Mutating a nanobody against a DUF1330 domain-containing protein

The starting design was a nanobody (VHH) modelled against a DUF1330 domain-containing protein from Desulfobacterales, its three CDR loops lying where the target's helices meet its strands. All structures and binding effects here were computed, not measured, and may be mistaken.

Target sequence: MAFIEPTGRQLKKLSEMKHEGPIVMVNLLKLKKGGGQESYAKYSDASLKIVQKIGGRVIYFGKYMMPVIGDGDWDGVLLVEYPSIEAFFEMVNSPEYKATVHHRSEALEDSRLWATRPIA

Starting nanobody: QVQLVESGGGLVQAGGSLRLSCAASGSVSVINVWGWYRQAPGKERELVAAILIGDRIIYADSVKGRFTISRDNAKNTVYLQMNSLKPEDTAVYYCNFRNFSIGKILSGPDAYWGKGTPVTVSS

The predicted pose of the binder on its target:
Amino acid sequence: MAFIEPTGRQLKKLSEMKHEGPIVMVNLLKLKKGGGQESYAKYSDASLKIVQKIGGRVIYFGKYMMPVIGDGDWDGVLLVEYPSIEAFFEMVNSPEYKATVHHRSEALEDSRLWATRPIA
Amino acid sequence: QVQLVESGGGLVQAGGSLRLSCAASGSVSVINVWGWYRQAPGKERELVAAILIGDRIIYADSVKGRFTISRDNAKNTVYLQMNSLKPEDTAVYYCNFRNFSIGKILSGPDAYWGKGTPVTVSS
């Protein structure tokens, strides 16, 4: 079962969370073979500029190796810090983002996107 | 393609200060790493300071507390503020820029070097 796009219910729930301060989005990415890397590049080249403009930054990216516990089959792991939940929504609601997000959907065979709060 | 332009070097007396700049233009990725290196005559090039992924900053032990690396993302520019300069800091200083594309995460970064800017600290 593949998970590519957020549901409206999940986005509403996030927007209603009472959280002040930065959040970190955990991205697990599995690219489609035969063009997934190219499609994801179009998306990320555009979207990361938006992330930077709103005060976000990439704090980690790594090439997936193997599951040490459990299962999973991924290509990459990307952690993106946003200065707030509101900043994340400023990005996803922007016309610039909406113009590029289809490249993400076209690129991915599977994904996870988890909102987390930094504790340490 | 990325082009780097260094500036700010020169001659200064011991105890003085200089600020080096390195501006990147062209196809600059949002994800990038900056470094300042130096090479004194007859010595190997050594790392002076770097801004890594996640804005983690490292310094060579010989410059800690005297040098500060910083950047301005809007100008795609890295700086090296060099205070309390010593004759031992005399070298050619090079900026290094590494460009990462997330969509090409399976490839390595593109790396670029500046031409170098001489710094001379007189006693």
């Amino acid at each position: 079962m593949a998970f590519i796009e957020p549901t409206g219910r999940q986005l509403k729930k996030l927007s209603e969370m009472k959280h002040e301060g930065p959040i970190v989005m955990v991205n697990l990415l599995k690219l489609k073979k035969g063009g997934g890397q190219e499609s994801y590049a179009k998306y990320s080249d555009a979207s990361l500029k938006i992330v930077q403009k709103i005060g976000g930054r990439v704090i980690y990216f790594g090439k997936y190796m193997m599951p040490v516990i459990g299962d999973g089959d991924w290509d990459g792991v990307l952690l993106v810090e946003y200065p707030s939940i509101e900043a994340f929504f400023e990005m996803v609601n922007s016309p610039e983002y909406k113009a590029t997000v289809h490249h993400r959907s076209e690129a991915l065979e599977d994904s996870r996107l988890w909102a987390t709060r930094p504790i340490a | 393609q990325v082009q780097l332009v260094e500036s700010g070097g020169g001659l200064v007396q011991a105890g003085g200060s200089l600020r080096l700049s390195c501006a990147a233009s062209g196809s600059v990725s949002v994800i990038n790493v900056w470094g300042w290196y130096r090479q004194a005559p007859g010595k190997e090039r050594e790392l002076v300071a770097a801004i890594l992924i996640g804005d983690r900053i490292i310094y060579a032990d010989s410059v800690k507390g005297r040098f500060t690396i910083s950047r301005d993302n809007a100008k795609n520019t890295v700086y090296l503020q060099m205070n309390s300069l010593k004759p031992e800091d005399t070298a050619v200083y090079y900026c290094n820029f590494r460009n990462f594309s997330i969509g090409k995460i399976l490839s390595g970064p593109d790396a670029y070097w500046g031409k170098g800017t001489p710094v001379t600290v007189s006693s």

Numbering runs sequentially along each chain and follows no antibody scheme. In CDR1, V30 rested on the target's helical L48, K49 and Q52, while I31 reached from L48 to the strand residues V58 and F61. CDR2 lay along the strands, with I53 against target I59, G54 making a backbone hydrogen bond to target R57, and D55 forming a salt bridge with that arginine. In CDR3, I102 sat among target Y40, S44, L48, F61 and L78, I105 leaned on F61, and L106 met Q37. Framework N73 touched target Q52.

1. Against the target, I31V, D55K and F100I together made for an essentially unchanged binder in the prediction. The shorter V31 kept target V58 but lost L48 and F61, and reversing the charge at 55 removed the salt bridge to target R57. In CDR3, I100 reached target F61 where the phenylalanine had made no lasting contact, and L106 gained a backbone hydrogen bond to target Q37. Gains and losses may have cancelled. The starting design remained the incumbent, the best so far.

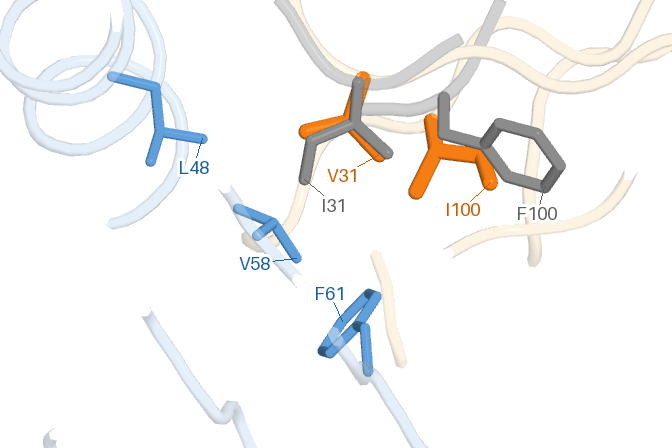
I31V and F100I beside target L48, V58 and F61, with old side chains gray, new ones orange and target residues blue. These views use one predicted model apiece and draw its polar contacts as dashes; only those that persist from model to model count as bonds in the text.

2. As for D55L, G103Y and I105H, the mutant ended up with worse predicted binding and was dropped. It could not be placed reliably, so its contacts were unknown. Leucine could not replace D55's salt bridge to target R57, and histidine put a more polar group where I105 had met target F61. Tyrosine added bulk where G103 had skimmed the target helix at Q37, Y40, A41 and S44. Any of these could have been responsible.

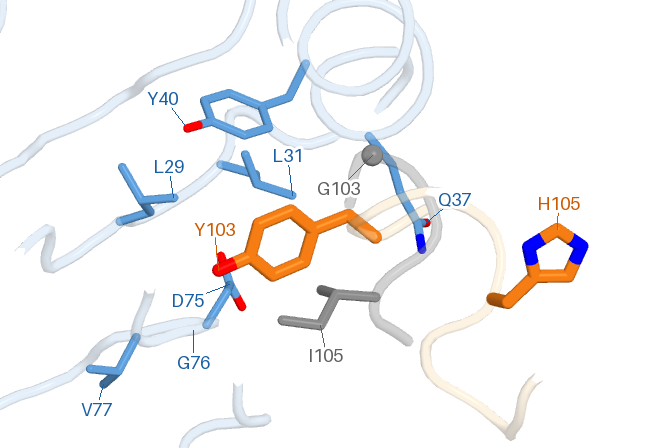
G103Y and I105H with target residues including L31, Q37, Y40 and D75.

3. Predicted binding after I102P was better than the incumbent's. Proline kept this CDR3 position against target Y40, S44, L48 and F61 but no longer reached L78, so added contact did not explain the gain. Its ring restricts the backbone and may have held the loop in a suitable shape while still offering a nonpolar surface. This mutant became the incumbent.

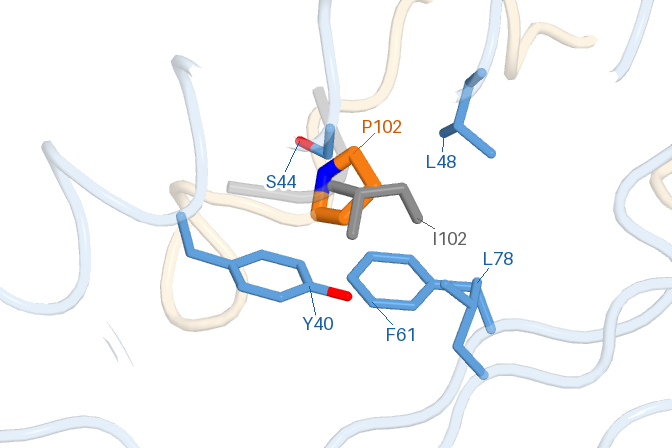
I102P among target Y40, S44, L48, F61 and L78.

4. Against the target, L106D made for a binder predicted to be about as good as before. The CDR3 leucine now only grazed target Q37 and K63, whereas aspartate formed a hydrogen bond with the first and a salt bridge with the second. However, binder P102 lost target L48. That loss, or the cost of stripping water from charged groups, may have offset the new bonds. Leucine stayed.

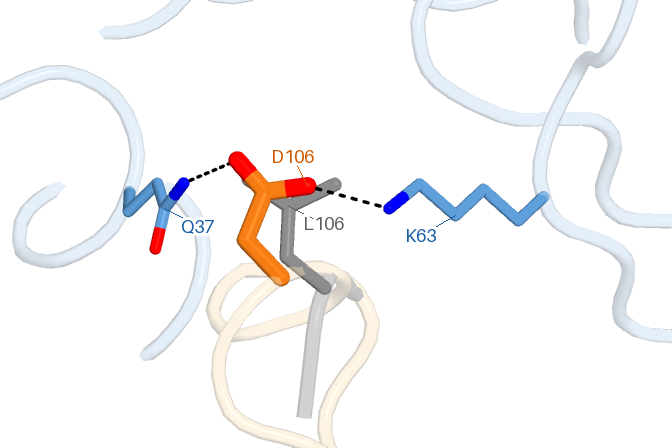
L106D with target Q37 and K63.

5. As for S101A, the nanobody ended up binding worse in the prediction, and serine was retained. S101 had only brushed target D45 and F61, yet without its hydroxyl the model found no dependable binding position. Such light contacts hardly explained the result; the hydroxyl may have helped shape CDR3 next to the proline.

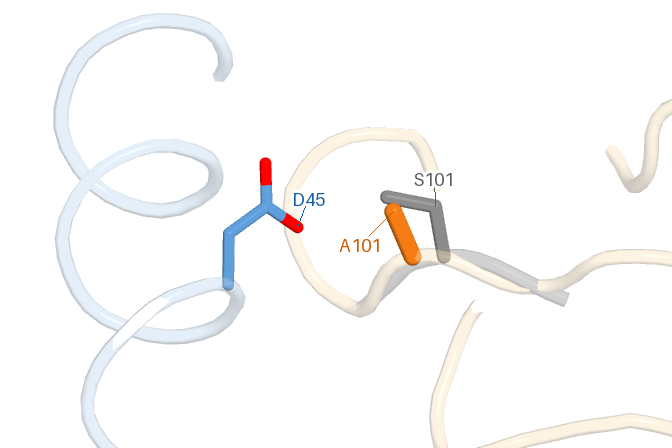
S101A near target D45.

6. Computed binding after L106V was worse than the incumbent's, so the mutation was discarded. Valine packed against target Q37 and made a backbone hydrogen bond to K63, both of which leucine had scarcely reached. The contacts therefore did not account for the loss, although a β-branched residue might have suited the loop's backbone less well.

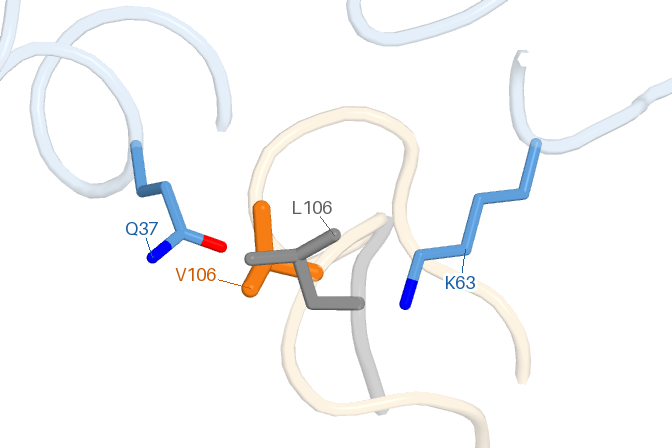
L106V with target Q37 and K63.

7. Against the target, L106N left predicted binding about the same. Asparagine, like leucine, made only glancing contact with target Q37 and K63, suggesting that this polar edge had little use for a hydrophobic side chain. The incumbent still carried I102P alone.

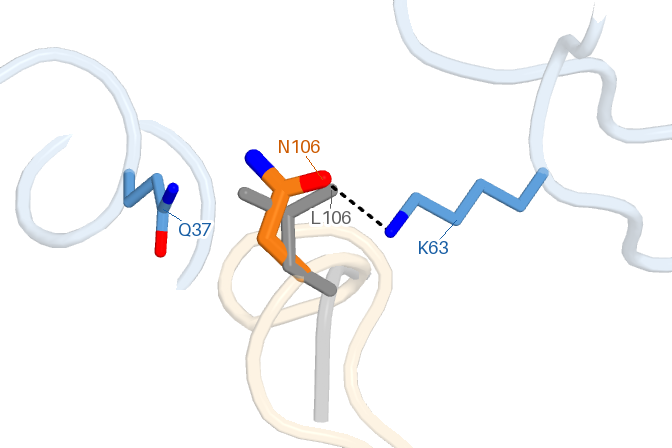
L106N beside target Q37 and K63.

8. As for S29R, I53V and K104Y, the mutant ended up with better predicted binding, and all three were carried forward. In CDR1, S29 had had no stable partner, while arginine formed a salt bridge with target D45. In CDR2, the incumbent's I53 had rested on target Y60, and the smaller valine lay against V58, I59 and Y60. In CDR3, K104 had just brushed target Q37, whereas tyrosine spread over the helix at Q37, E38 and A41. Each was a plausible contributor, but their shares could not be separated.

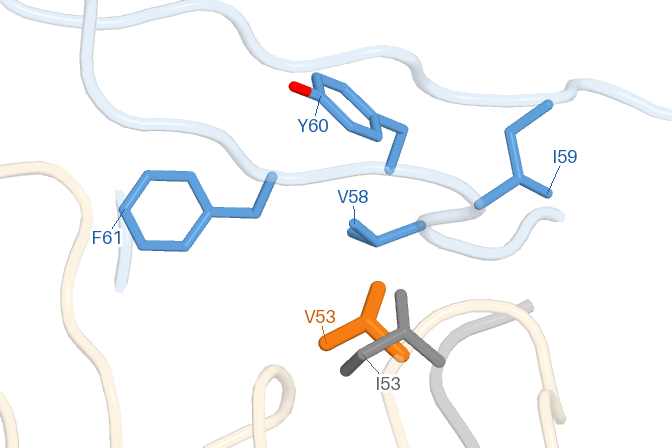
I53V with target V58, I59, Y60 and F61.

9. Modelled binding after G103Y alone was far worse than the incumbent's, and glycine stayed. This CDR3 residue had lain lightly against target L31, Q37, Y40 and A41, and the mutant yielded no trustworthy arrangement of the complex. Probably the ring had no room there, or the loop needed backbone angles that glycine adopts most easily. Either would also fit mutant 2, which included this mutation.

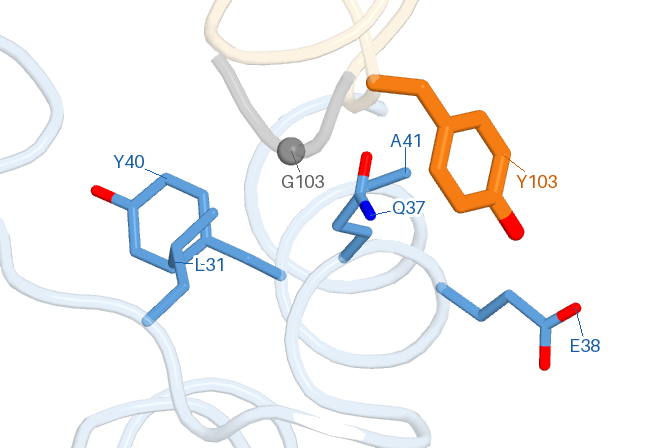
G103Y laid onto the earlier design's pose, with target L31, Q37, E38, Y40 and A41.

10. Against the target, V30I, G54S and I105S made for a worse predicted binder and were set aside. I30 kept target L48 but lost K49 and Q52, and the small, polar S105 kept target F61 but lost K63 and D75. S54 settled on target I59, where glycine had skimmed the strand. Elsewhere, binder I31 lost F61 and V53 lost Y60, although binder L106 gained packing with F61 and K63 and a backbone hydrogen bond to K63. The loops seemed to have shifted, and no single mutation could be blamed.

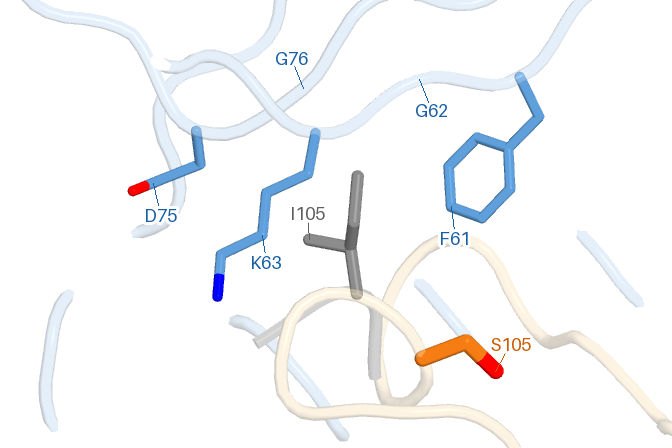
I105S with target F61, G62, K63, D75 and G76.

11. As for Y104R, the nanobody ended up with weaker computed binding. Tyrosine had covered target Q37, E38 and A41, while arginine barely reached Q37 and formed no salt bridge with E38. Binder L106 picked up contact with Q37, apparently too little to compensate. This stretch of helix seemed to prefer a flat ring to a flexible cation, and Y104 was kept.

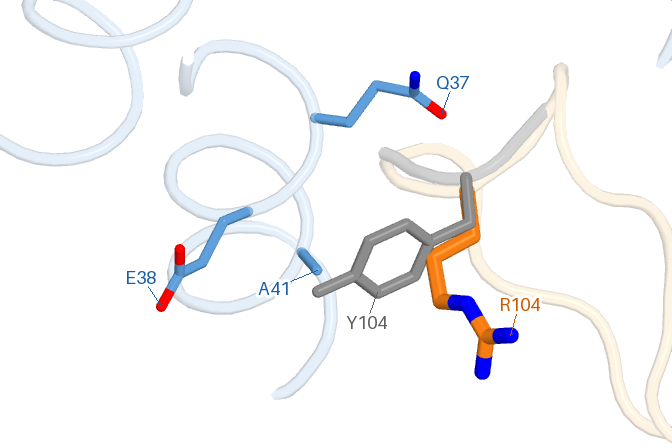
Y104R beside target Q37, E38 and A41.

12. Predicted binding after L106N, now made in mutant 8, was better than the incumbent's. In this background leucine had lain against target D75, and asparagine only lightly touched K63 and D75. Replacing a greasy side chain beside a carboxylate with a readily hydrated amide may have helped. That would also fit the neutral result in mutant 7, before which leucine had not been pressed against D75. N106 joined the incumbent.

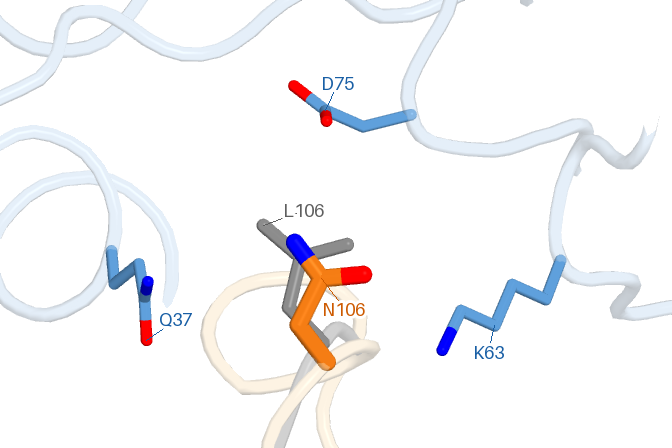
L106N with target Q37, K63 and D75.

13. Against the target, I31M made for a poorer binder in the model. Methionine kept this CDR1 position's contacts with target L48, V58 and F61 and extended to L78, which binder P102 now also reached. The contacts alone did not explain the decline; ordering a flexible methionine may have cost more than its reach returned. Isoleucine remained.

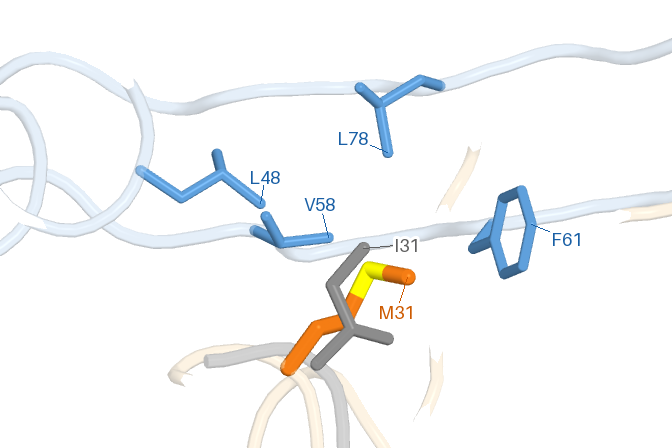
I31M among target L48, V58, F61 and L78.

14. As for R29S, I105T and S107R, the mutant ended up binding worse by prediction, and none was kept. Reverting position 29 removed the salt bridge to target D45. In CDR3, T105 held target F61 and K63 but lost D75, and R107 found no consistent partner where serine had grazed target Q37. Binder V30 also lost Q52 and Y104 lost E38, while binder G54 regained its backbone hydrogen bond to R57 and P102 reached L78. The missing salt bridge and thinner packing were likely causes, though neither was tested alone.

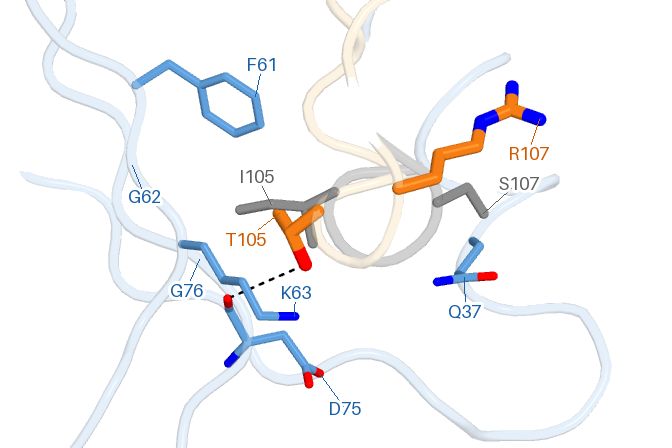
I105T and S107R with target residues including Q37, F61, K63 and D75.

15. Expected binding after F100E was on par with the incumbent's. F100 had by now come to rest on target F61, and glutamate did likewise, presumably through its methylene groups. Binder P102 gained contact with target L78, and N106 formed a hydrogen bond with target D75. An aromatic ring seemed dispensable at this CDR3 position, but without a clear gain the incumbent stood.

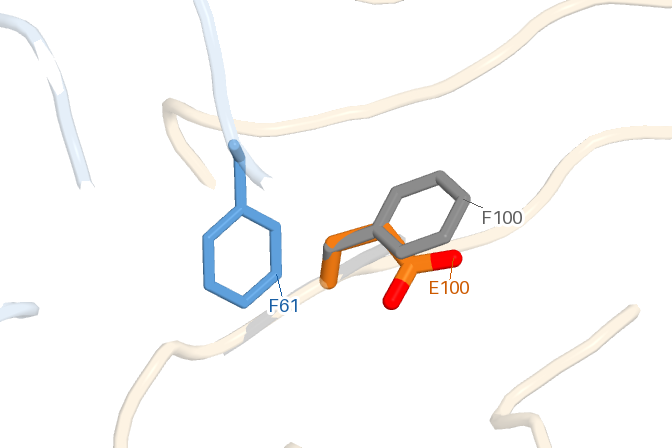
F100E beside target F61.

16. Against the target, P102E, Y104M and N106D made for a far worse predicted binder and were rejected. No credible placement emerged, so only the old contacts offered clues. Glutamate brought a charge to where proline had nestled against target Y40, S44 and F61, and it freed the CDR3 backbone. Methionine removed the ring covering target Q37, E38 and A41. Aspartate, though tolerated in mutant 4, could now have lain near the like-charged target D75. Their separate effects remained unresolved.

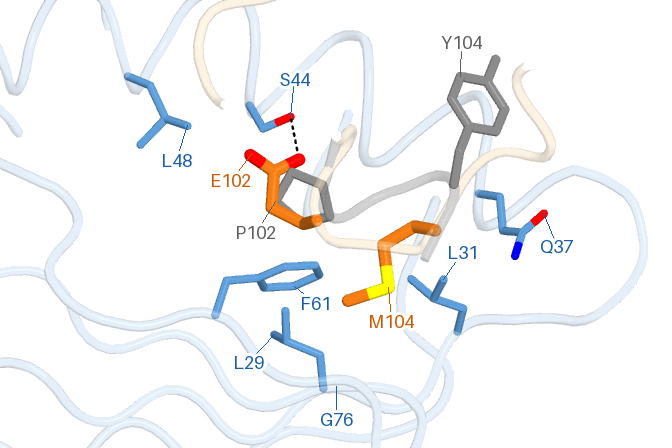
P102E and Y104M with target residues including Q37, S44, L48 and F61.

The best design overall was mutant 12, carrying S29R, I53V, I102P, K104Y and L106N. It was predicted to bind far better than the starting nanobody, with moderate confidence in the modelled interface.

Final nanobody: QVQLVESGGGLVQAGGSLRLSCAASGSVRVINVWGWYRQAPGKERELVAAILVGDRIIYADSVKGRFTISRDNAKNTVYLQMNSLKPEDTAVYYCNFRNFSPGYINSGPDAYWGKGTPVTVSS

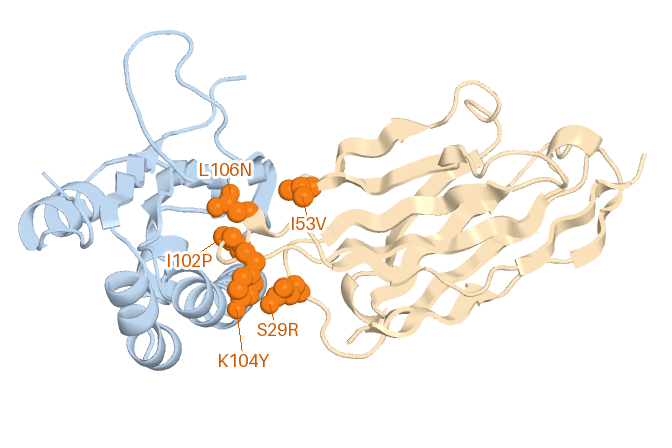
The final complex, with the target pale blue, the nanobody pale orange and side chains that differ from the start as orange spheres.

The predictions favored compact nonpolar side chains over the target patch around L48, V58 and F61. Binder V30 and I31 covered it from CDR1, V53 lay along the adjoining strand, and P102 and I105 closed in from CDR3, with proline preferred to isoleucine at 102. Around this core, the favored design paired binder R29 with target D45 and binder D55 with target R57, although neither salt bridge was tested in isolation. It also laid an aromatic ring at 104 over target Q37, E38 and A41 and kept a small, neutral polar residue at 106 near target D75. Binder position 100 tolerated quite different side chains.

The predictions disfavored a bulky replacement for binder G103, loss of the S101 hydroxyl, methionine at 31, arginine at 104 and valine at 106. Polar residues at 105 and a charge at 102 were suspect too, but were seen only alongside other mutations. Extra contacts were an unreliable guide: this target appeared to favor a CDR3 that kept its S101, P102, G103 and Y104 segment intact beside the helix.